# Fitting a nanobody to an ACT domain-containing protein

The site on this ACT domain-containing protein from Sphingomonadaceae posed a mixed chemical problem. Across a helix, a loop and neighboring strands, it presented acidic and basic side chains, a nonpolar patch and exposed backbone. A binder had to cover the greasy surface while supplying partners for the polar groups around it. All structures and binding outcomes here were computed, and none was measured.

Target sequence: MSNAVTLRVEAEGSAGLLCRLIGLLAQRDLDIPALEVRSWREGVSEITIMIEGADADAIDIIAARMQRFIGVLTVRKEGL

Starting nanobody: QVQLVESGGGLVQAGGSLRLSCAASGSTSRIIKMGWYRQAPGKQREVVATSVSPDDTQYADSVKGRFTISRDNDKNTVDLQMNNLKPEDTADYYCRAMLRLNRVDTDAYWGQGTQVTVSS

Structure prediction before any mutation:
């Protein structure tokens, strides 16, 4: 079975923040099969990132780093 | 499962100062980040400052050098000292807490807001 994990991030809507979020995955050379950005609430974007090739420890580290970014409101894992 | 109550807003002249305070109650041991946000009329809500710990703070570029966020884990409060206020700082200011639900998942709670008006 695929080891795909989806992170759902609520964050301030900016291209710069999106770039930093994706940069965390790029630093680990992880595959991102799907990425979606939706503006569901005023001033807040919902960013859904599907990640392949990361184990549970890597996902924990990535999520913790995302949580520290100034514009990040929440991080949630959606898994199988 | 936290409640956030802001105070300290009001009317102030340009160049003046205000101190906002936010008190958290409830499941406060789960709080991992607190912060201040603001929303001016007709604009989107934006982050002003956040604090993961008393020594780990971050600021929006527009307020750096003028605003100071401080967090007291014993009192479960986060304050925003706002100096050299400008008319552009006029907004509703909201306190926010990020809570850890498990190893990865977090949730967010907002206060009711407090109005700051800076007159020129």
């Amino acid at each position: 079975m695929s080891n795909a994990v989806t992170l759902r991030v609520e964050a301030e809507g900016s291209a710069g923040l999106l770039c930093r979020l994706i940069g965390l995955l790029a630093q680990r050379d992880l595959d991102i099969p799907a990425l979606e950005v939706r503006s569901w609430r005023e001033g807040v974007s919902e960013i859904t990132i599907m990640i392949e090739g990361a184990d549970a420890d890597a996902i924990d580290i990535i999520a913790a780093r995302m949580q520290r970014f100034i514009g990040v409101l929440t991080v949630r894992k959606e898994g199988l | 499962q936290v409640q956030l109550v802001e105070s300290g807003g009001g009317l102030v002249q340009a160049g003046g100062s205000l101190r906002l305070s936010c008190a958290a109650s409830g499941s406060t041991s789960r709080i991992i980040k607190m912060g201040w946000y603001r929303q001016a009329p007709g604009k989107q809500r934006e982050v002003v400052a956040t604090s993961v710990s008393p020594d780990d703070t971050q600021y929006a570029d527009s307020v750096k050098g003028r605003f100071t966020i401080s967090r007291d884990n014993d009192k479960n409060t986060v304050d925003l000292q706002m100096n050299n206020l400008k008319p552009e700082d006029t907004a509703d200011y909201y306190c926010r807490a990020m809570l850890r639900l498990n190893r990865v998942d977090t949730d967010a709670y907002w206060g009711q807001g407090t109005q700051v008006t800076v007159s020129s």

Numbering runs sequentially along each chain and follows no antibody scheme. The nanobody met the target through its framework and its binding loops, CDR1, CDR2 and CDR3. Each variant was built from the running best, initially the starting design, and compared with it. Changed residues always belonged to the nanobody, and their contact partners to the target.

## Variant 1

CDR2 received glutamate in place of Asp56 and valine in place of Tyr59. Asp56 had formed a salt bridge with the target's Arg68, while Tyr59 only grazed Ile70. The pair was predicted to be tolerated, with no clear gain, and the starting design stayed the running best. Glu56 kept the bridge and Val59 still brushed Ile70, suggesting that the flexible arginine could accommodate a longer acid.

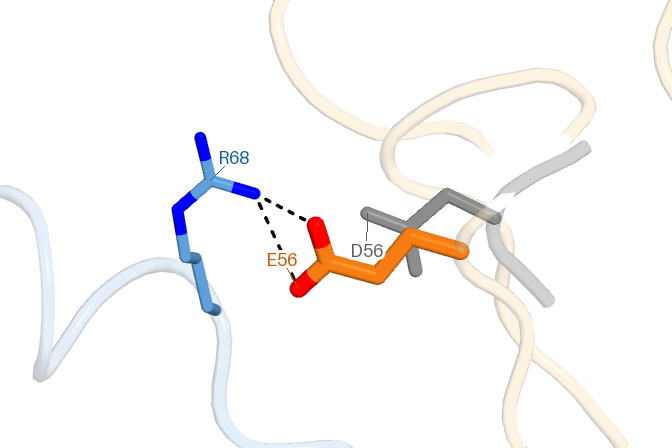
Glutamate in place of Asp56 beside the target's Arg68, with the old side chain gray, the new one orange and target residues blue. Each close-up shows one of several predicted models, with close polar atoms joined by dashes; a bond that most other predictions lack is treated as absent in the text.

## Variant 2

Serine was put in place of both Ile32 in CDR1 and Arg100 in CDR3, each of which had lightly touched the target's Gln67. Predicted binding was weaker, and the variant was dropped. No reliable binding pose emerged, a result that such marginal contacts did little to explain.

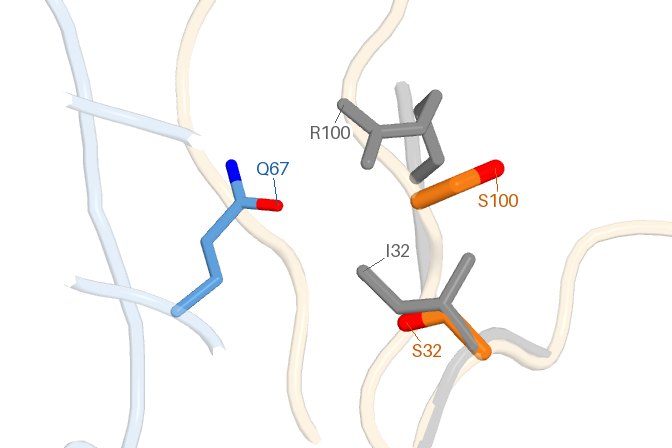
Serines in place of Ile32 and Arg100, laid onto the earlier pose near the target's Gln67.

## Variant 3

This variant carried tyrosine in place of Lys33 in CDR1 and glutamate in place of Asp105 in CDR3. Lys33 had hydrogen-bonded to the target backbone at Gln67, Phe69 and Val72. Asp105 had rested against Arg76 and bonded to the backbone of Lys77.

The changes were predicted to impair binding and were discarded. The nanobody could not be placed with confidence. A lysine's ammonium group can serve several backbone carbonyls at once, which tyrosine cannot, although the longer acid may also have contributed.

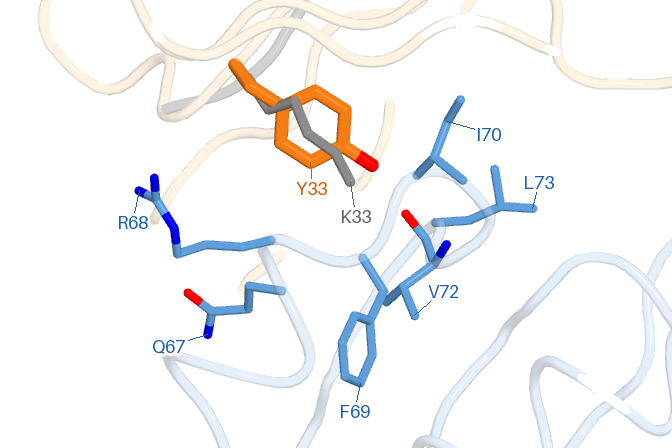
Tyrosine in place of Lys33, overlaid on the earlier pose with the target's Gln67, Phe69 and Val72.

## Variant 4

Arginine went in place of Gln58 in CDR2, and tryptophan in place of Val104 in CDR3. Gln58 had bonded to the backbone of the target's Arg68 and leaned on Ile70. Val104 had nestled among Asp60, Ala63 and Lys77, its backbone bonding to Gln67.

The combination was predicted to be damaging and was not kept. Its pose was uncertain. Tryptophan may have overfilled the valine's niche, or the new arginine may have been repelled by Arg68.

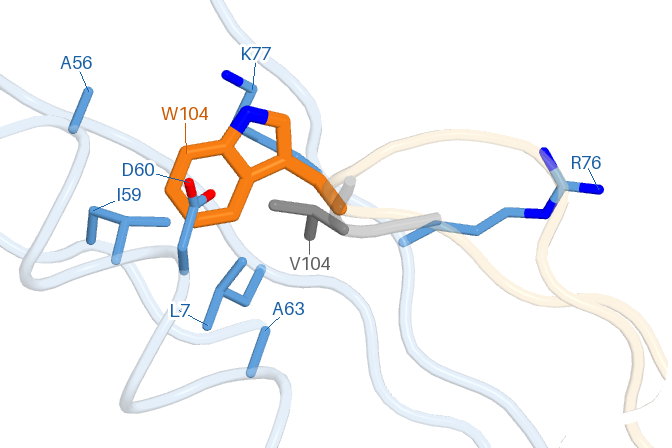
Tryptophan in place of Val104, superimposed on the earlier pose among the target's Asp60, Ala63 and Lys77.

## Variant 5

CDR3 took glycine in place of Arg96, lysine in place of Arg100 and serine in place of Arg103. Arg96 had lain against the target's Leu73 and bonded to its backbone, Arg100 had skimmed Gln67, and Arg103 had packed and formed a salt bridge with Asp60.

Predicted binding was much stronger, and this became the running best. Gly96 made no persistent contact, Lys100 still skimmed Gln67, and Ser103 hydrogen-bonded to Asp60. These sparser contacts did not explain the gain. Shedding bulky arginines perhaps let the loop settle better, but no single change could be credited.

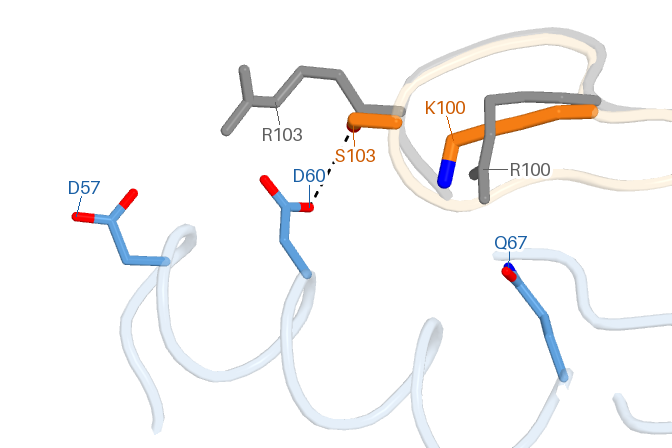
Serine in place of Arg103 and lysine in place of Arg100, with the target's Asp57, Asp60 and Gln67.

## Variant 6

The changes were asparagine in place of Ile32 and, in CDR3, isoleucine in place of Thr106. Ile32 now packed against the target's Gln67, as did Thr106. The threonine also paired backbone to backbone with Val75, bonded to that backbone through its side chain, and used its own backbone to bond to Arg76.

Predicted binding was far weaker, so neither change was retained. No dependable pose was found. Isoleucine lacks threonine's hydroxyl, and asparagine is more polar than isoleucine, so either could have unsettled the region around Gln67.

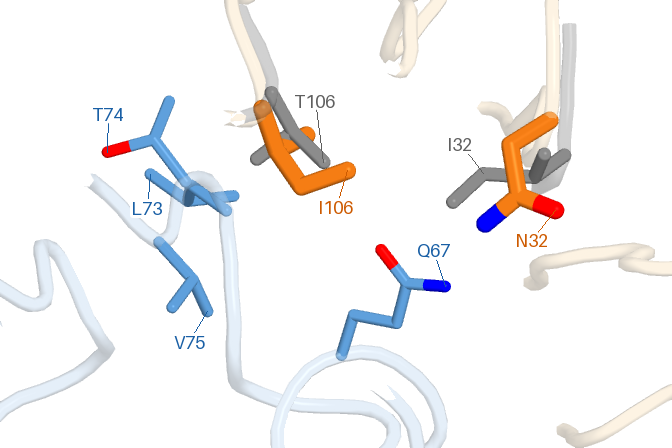
Isoleucine in place of Thr106 and asparagine in place of Ile32, near the target's Gln67 and Val75.

## Variant 7

CDR2 was given glycine in place of Val52 and glutamate in place of Asp56. Both original residues had engaged the target's Arg68, the valine by packing and the aspartate by a salt bridge.

The variant was predicted to impair binding severely and was set aside. Glu56 kept the bridge and packed against Arg68, but Gly52 had no lasting contact, and the nanobody's Thr50 lost its packing on Ile70. Because Glu56 had been tolerated in variant 1, albeit in another background, losing the valine was the likelier cause.

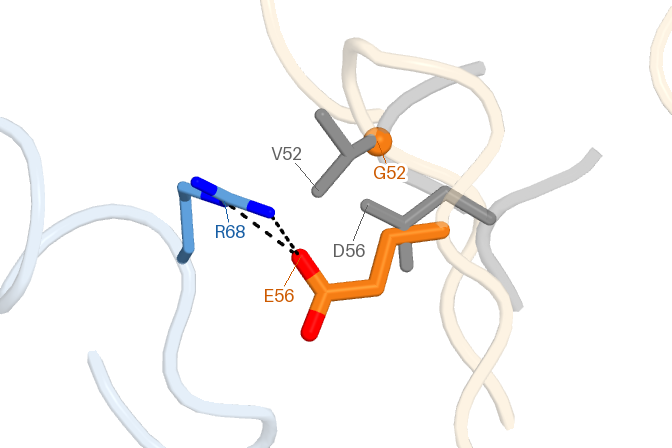
Glutamate in place of Asp56 and glycine in place of Val52, beside the target's Arg68.

## Variant 8

CDR3 carried arginine in place of Met98 and asparagine in place of Asp105. Met98 had covered the target's Gln67, Val72 and Leu73, while Asp105 lay against Arg76 and bonded to the Lys77 backbone.

This pair was predicted to be highly damaging, and the running best stood. The modelled pose was unreliable. Plausibly, a charge suited the largely nonpolar patch poorly, or a neutral amide served less well than an acid beside Arg76.

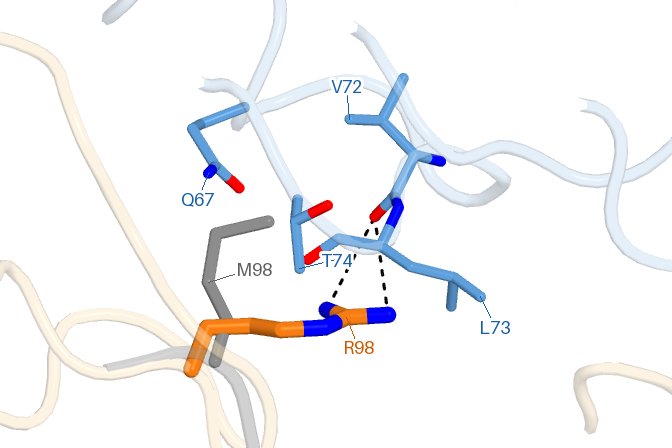
Arginine in place of Met98, with the target's Gln67, Val72 and Leu73.

## Variant 9

This variant combined tyrosine in place of Thr50 in CDR2, tryptophan in place of Asp105 and isoleucine in place of Thr106. Thr50 had packed on the target's Ile70, and the CDR3 pair had bonded along the strand from Val75 to Lys77.

Predicted binding fell sharply, and the variant was rejected. It yielded no trustworthy pose. Each change added bulk, and those in CDR3 removed groups that had bonded to the target backbone, so crowding and lost hydrogen bonds were both possible causes.

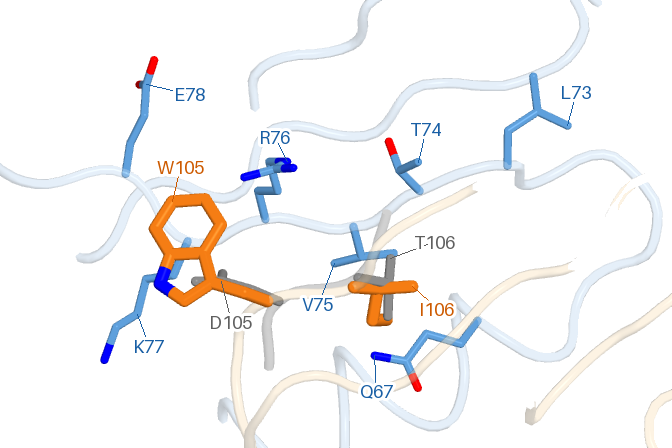
Isoleucine in place of Thr106 and tryptophan in place of Asp105, laid onto the earlier pose along the target's Val75, Arg76 and Lys77.

## Variant 10

Alanine was introduced in place of Asp56, and glycine in place of Ser103. The aspartate had bridged to the target's Arg68, and the serine had bonded to Asp60.

The changes were predicted to be strongly damaging and went no further. Ala56 scarcely reached Arg68, Gly103 made no consistent contact, and the nanobody's Ile32 stopped packing against Gln67. Depriving both charged target residues of their polar partners probably loosened the interface.

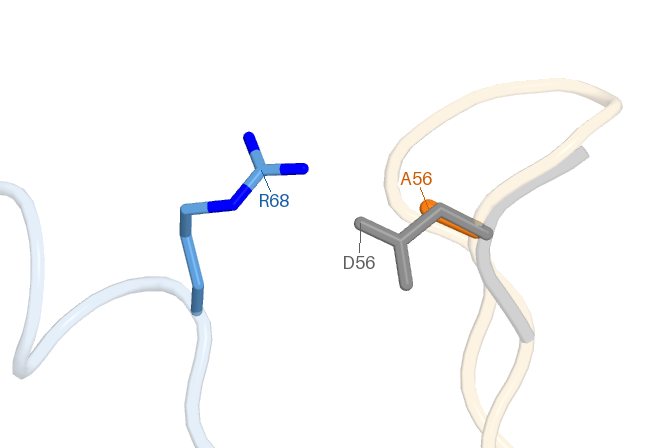
Alanine in place of Asp56, next to the target's Arg68.

## Variant 11

CDR3 received glutamine in place of Met98 and serine in place of Thr106. Met98 had packed on the target's Gln67, Val72 and Leu73, and Thr106 had touched Gln67 while bonding to Val75 and Arg76.

Predicted binding was much weaker, leaving the running best unchanged. Gln98 still met Gln67 and Leu73 and gained a bond to the Leu73 backbone, but lost Val72. Ser106 preserved the hydrogen bonds but lost the packing on Gln67. Nonpolar contact therefore seemed to matter in a way that hydrogen bonds could not replace.

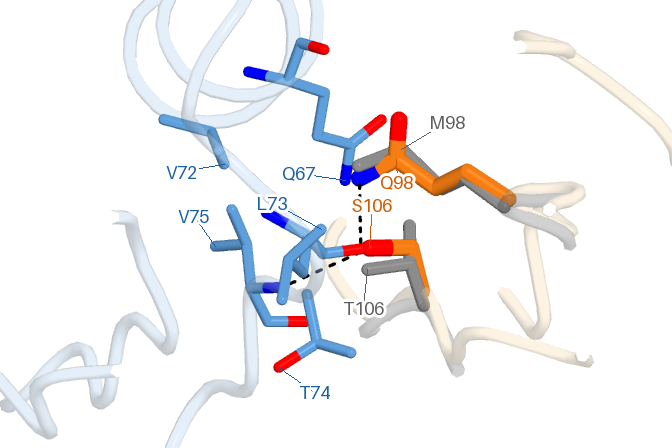
Serine in place of Thr106 and glutamine in place of Met98, with the target's Gln67, Val72, Leu73 and Val75.

## Variant 12

Glutamate stood in place of Lys33, and threonine in place of Asp107 in CDR3. The lysine had bonded to the target backbone at Gln67, Phe69 and Val72, and the aspartate had formed a salt bridge with Arg76.

The pair was predicted to impair binding greatly and was abandoned. No convincing pose resulted. Glutamate would be expected to repel backbone carbonyls, and threonine could not sustain a salt bridge.

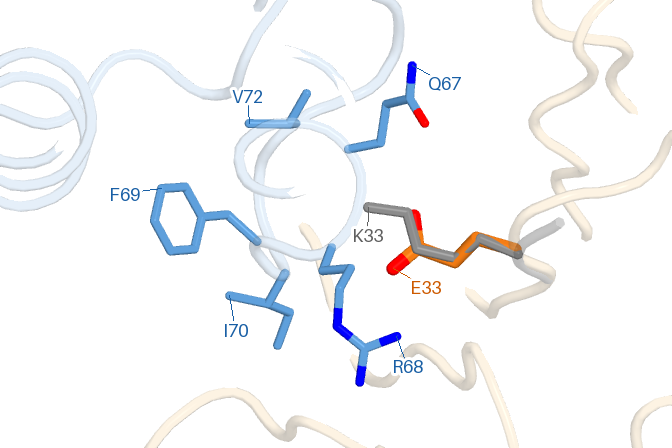
Glutamate in place of Lys33, overlaid on the earlier pose near the target's Gln67, Phe69 and Val72.

## Variant 13

Serine was tried in place of Lys33, with isoleucine in place of Tyr59. Lys33 had reached into the target backbone between Gln67 and Val72, whereas Tyr59 barely met Ile70.

Predicted binding dropped steeply, and the variant was not adopted. Its placement was uncertain. Since the nanobody's position 59 had accepted the similar valine in variant 1, suspicion fell mainly on the short, uncharged serine.

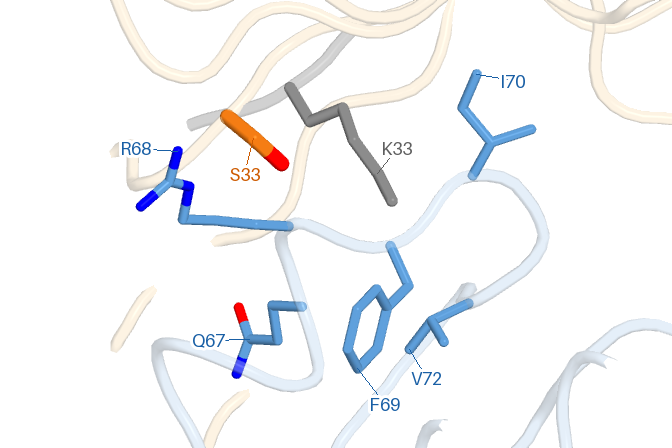
Serine in place of Lys33, facing the target's Gln67, Phe69 and Val72.

## Variant 14

Threonine went in place of both Asp56, the salt-bridge partner of the target's Arg68, and Ser103, which had bonded to Asp60. The result was predicted to be very damaging, and the running best held. The complex could not be modelled confidently. Threonine kept a hydroxyl at position 103 but removed the charge at 56, making the missing acid a reasonable, though unisolated, explanation.

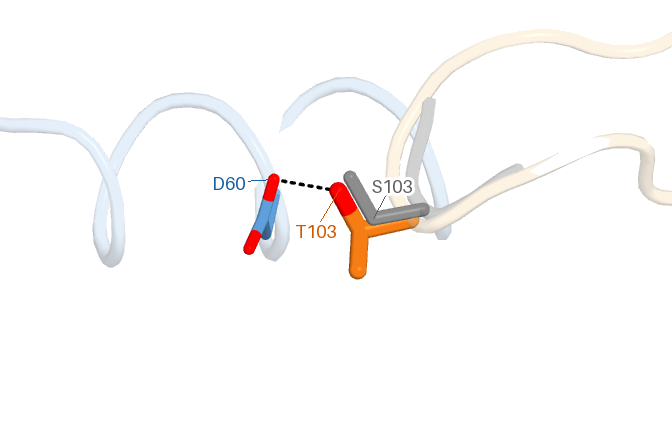
Threonine in place of Ser103, beside the target's Asp60.

## Variant 15

This variant had aspartate in place of Lys33 and threonine in place of Met98. The original residues had both met the target's Gln67 and Val72, the lysine through backbone hydrogen bonds and the methionine through packing.

Far weaker binding was predicted, and both changes were discarded. No pose was secure. Aspartate could not donate the lysine's hydrogen bonds, and threonine was probably too short to cover the methionine's patch.

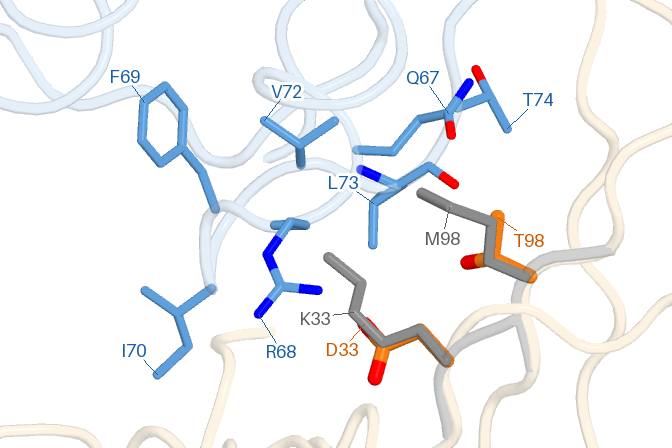
Aspartate in place of Lys33 and threonine in place of Met98, superimposed on the earlier pose with the target's Gln67, Phe69, Val72 and Leu73.

## Variant 16

CDR3 took asparagine in place of Gly96 and lysine in place of Ala108. Gly96 had lacked any stable contact, and Ala108 had just brushed the target's Leu73 and Thr74.

The pair was predicted to be advantageous and became the running best. Lys108 packed along Leu73 and Thr74 and formed a salt bridge with Glu10, while Asn96 grazed Leu73. Elsewhere, the nanobody's Val47 gained packing on Gly71, and Thr50 lost Ile70. Lysine's hydrocarbon stem and charged tip offered a plausible explanation, though it was never tested alone.

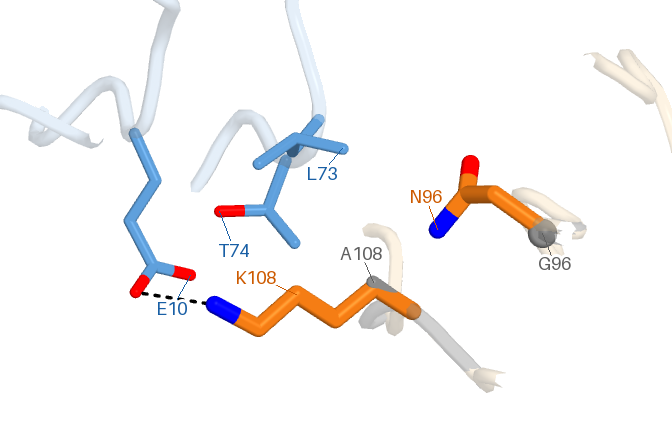
Lysine in place of Ala108 and asparagine in place of Gly96, with the target's Glu10, Leu73 and Thr74.

## Variant 17

The changes were glutamine in place of Lys33, tryptophan in place of Met98 and glycine in place of Val104. These residues had respectively bonded to the target backbone around Phe69, covered Val72 and Leu73, and filled the niche by Ala63.

Together they were predicted to impair binding heavily, and none was kept. No credible pose emerged. Lost charge, added bulk and an emptied niche could each have been responsible.

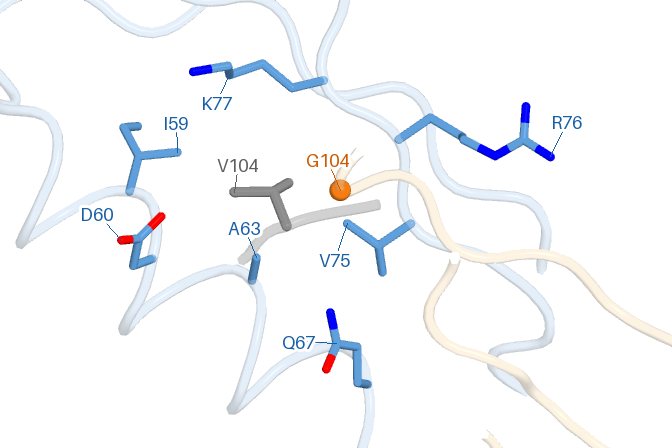
Glycine in place of Val104, laid onto the earlier pose among the target's Asp60, Ala63 and Lys77.

## The resulting design

Variant 16 was the best overall, with a confidently modelled interface and much stronger predicted binding than the start. It carried asparagine in place of Arg96, lysine in place of Arg100, serine in place of Arg103 and lysine in place of Ala108. In this complex, Lys100 hydrogen-bonded to the target's Gln67.

Final nanobody: QVQLVESGGGLVQAGGSLRLSCAASGSTSRIIKMGWYRQAPGKQREVVATSVSPDDTQYADSVKGRFTISRDNDKNTVDLQMNNLKPEDTADYYCNAMLKLNSVDTDKYWGQGTQVTVSS

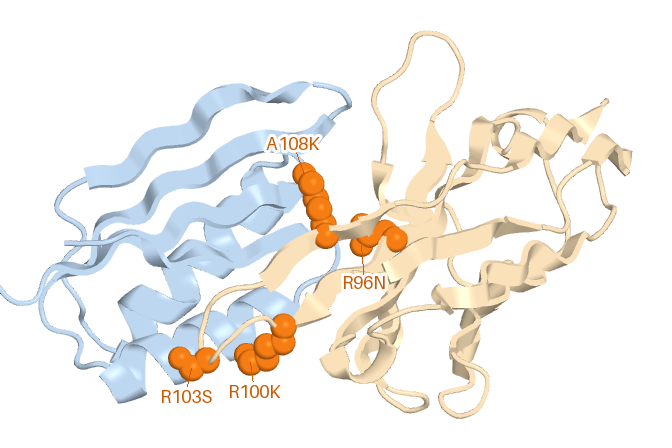
The whole final complex, with the target pale blue, the nanobody pale orange and side chains differing from the start as orange spheres.

## What this target wants from a binder

Because changes always came in groups, preferences at single positions remain inferences. The predictions favored keeping the nanobody's Lys33 as a charged donor to the target backbone at Gln67, Phe69 and Val72. They also favored flexible, nonpolar Met98 over Val72 and Leu73, compact Val104 beside Ala63, and Thr106, whose hydroxyl and methyl group served both bonding and packing.

Around this center, the predictions favored complementary partners for the target's charges: an acid at nanobody position 56, supported by Val52, for Arg68; aspartates at 105 and 107 for Arg76; serine at 103 for Asp60; and lysine at 108 for Glu10. Nanobody residues Ile32 and Gln58 packed on Gln67 and Ile70 respectively, while framework Tyr37 and Trp110 covered Leu73.

The predictions argued against replacing Lys33, putting polar or charged groups at 98, forcing large aromatics into CDR3, or trimming away packing side chains. Nor did they reward contacts for their own sake, since the largest predicted gain came with the removal of arginines that had appeared well engaged.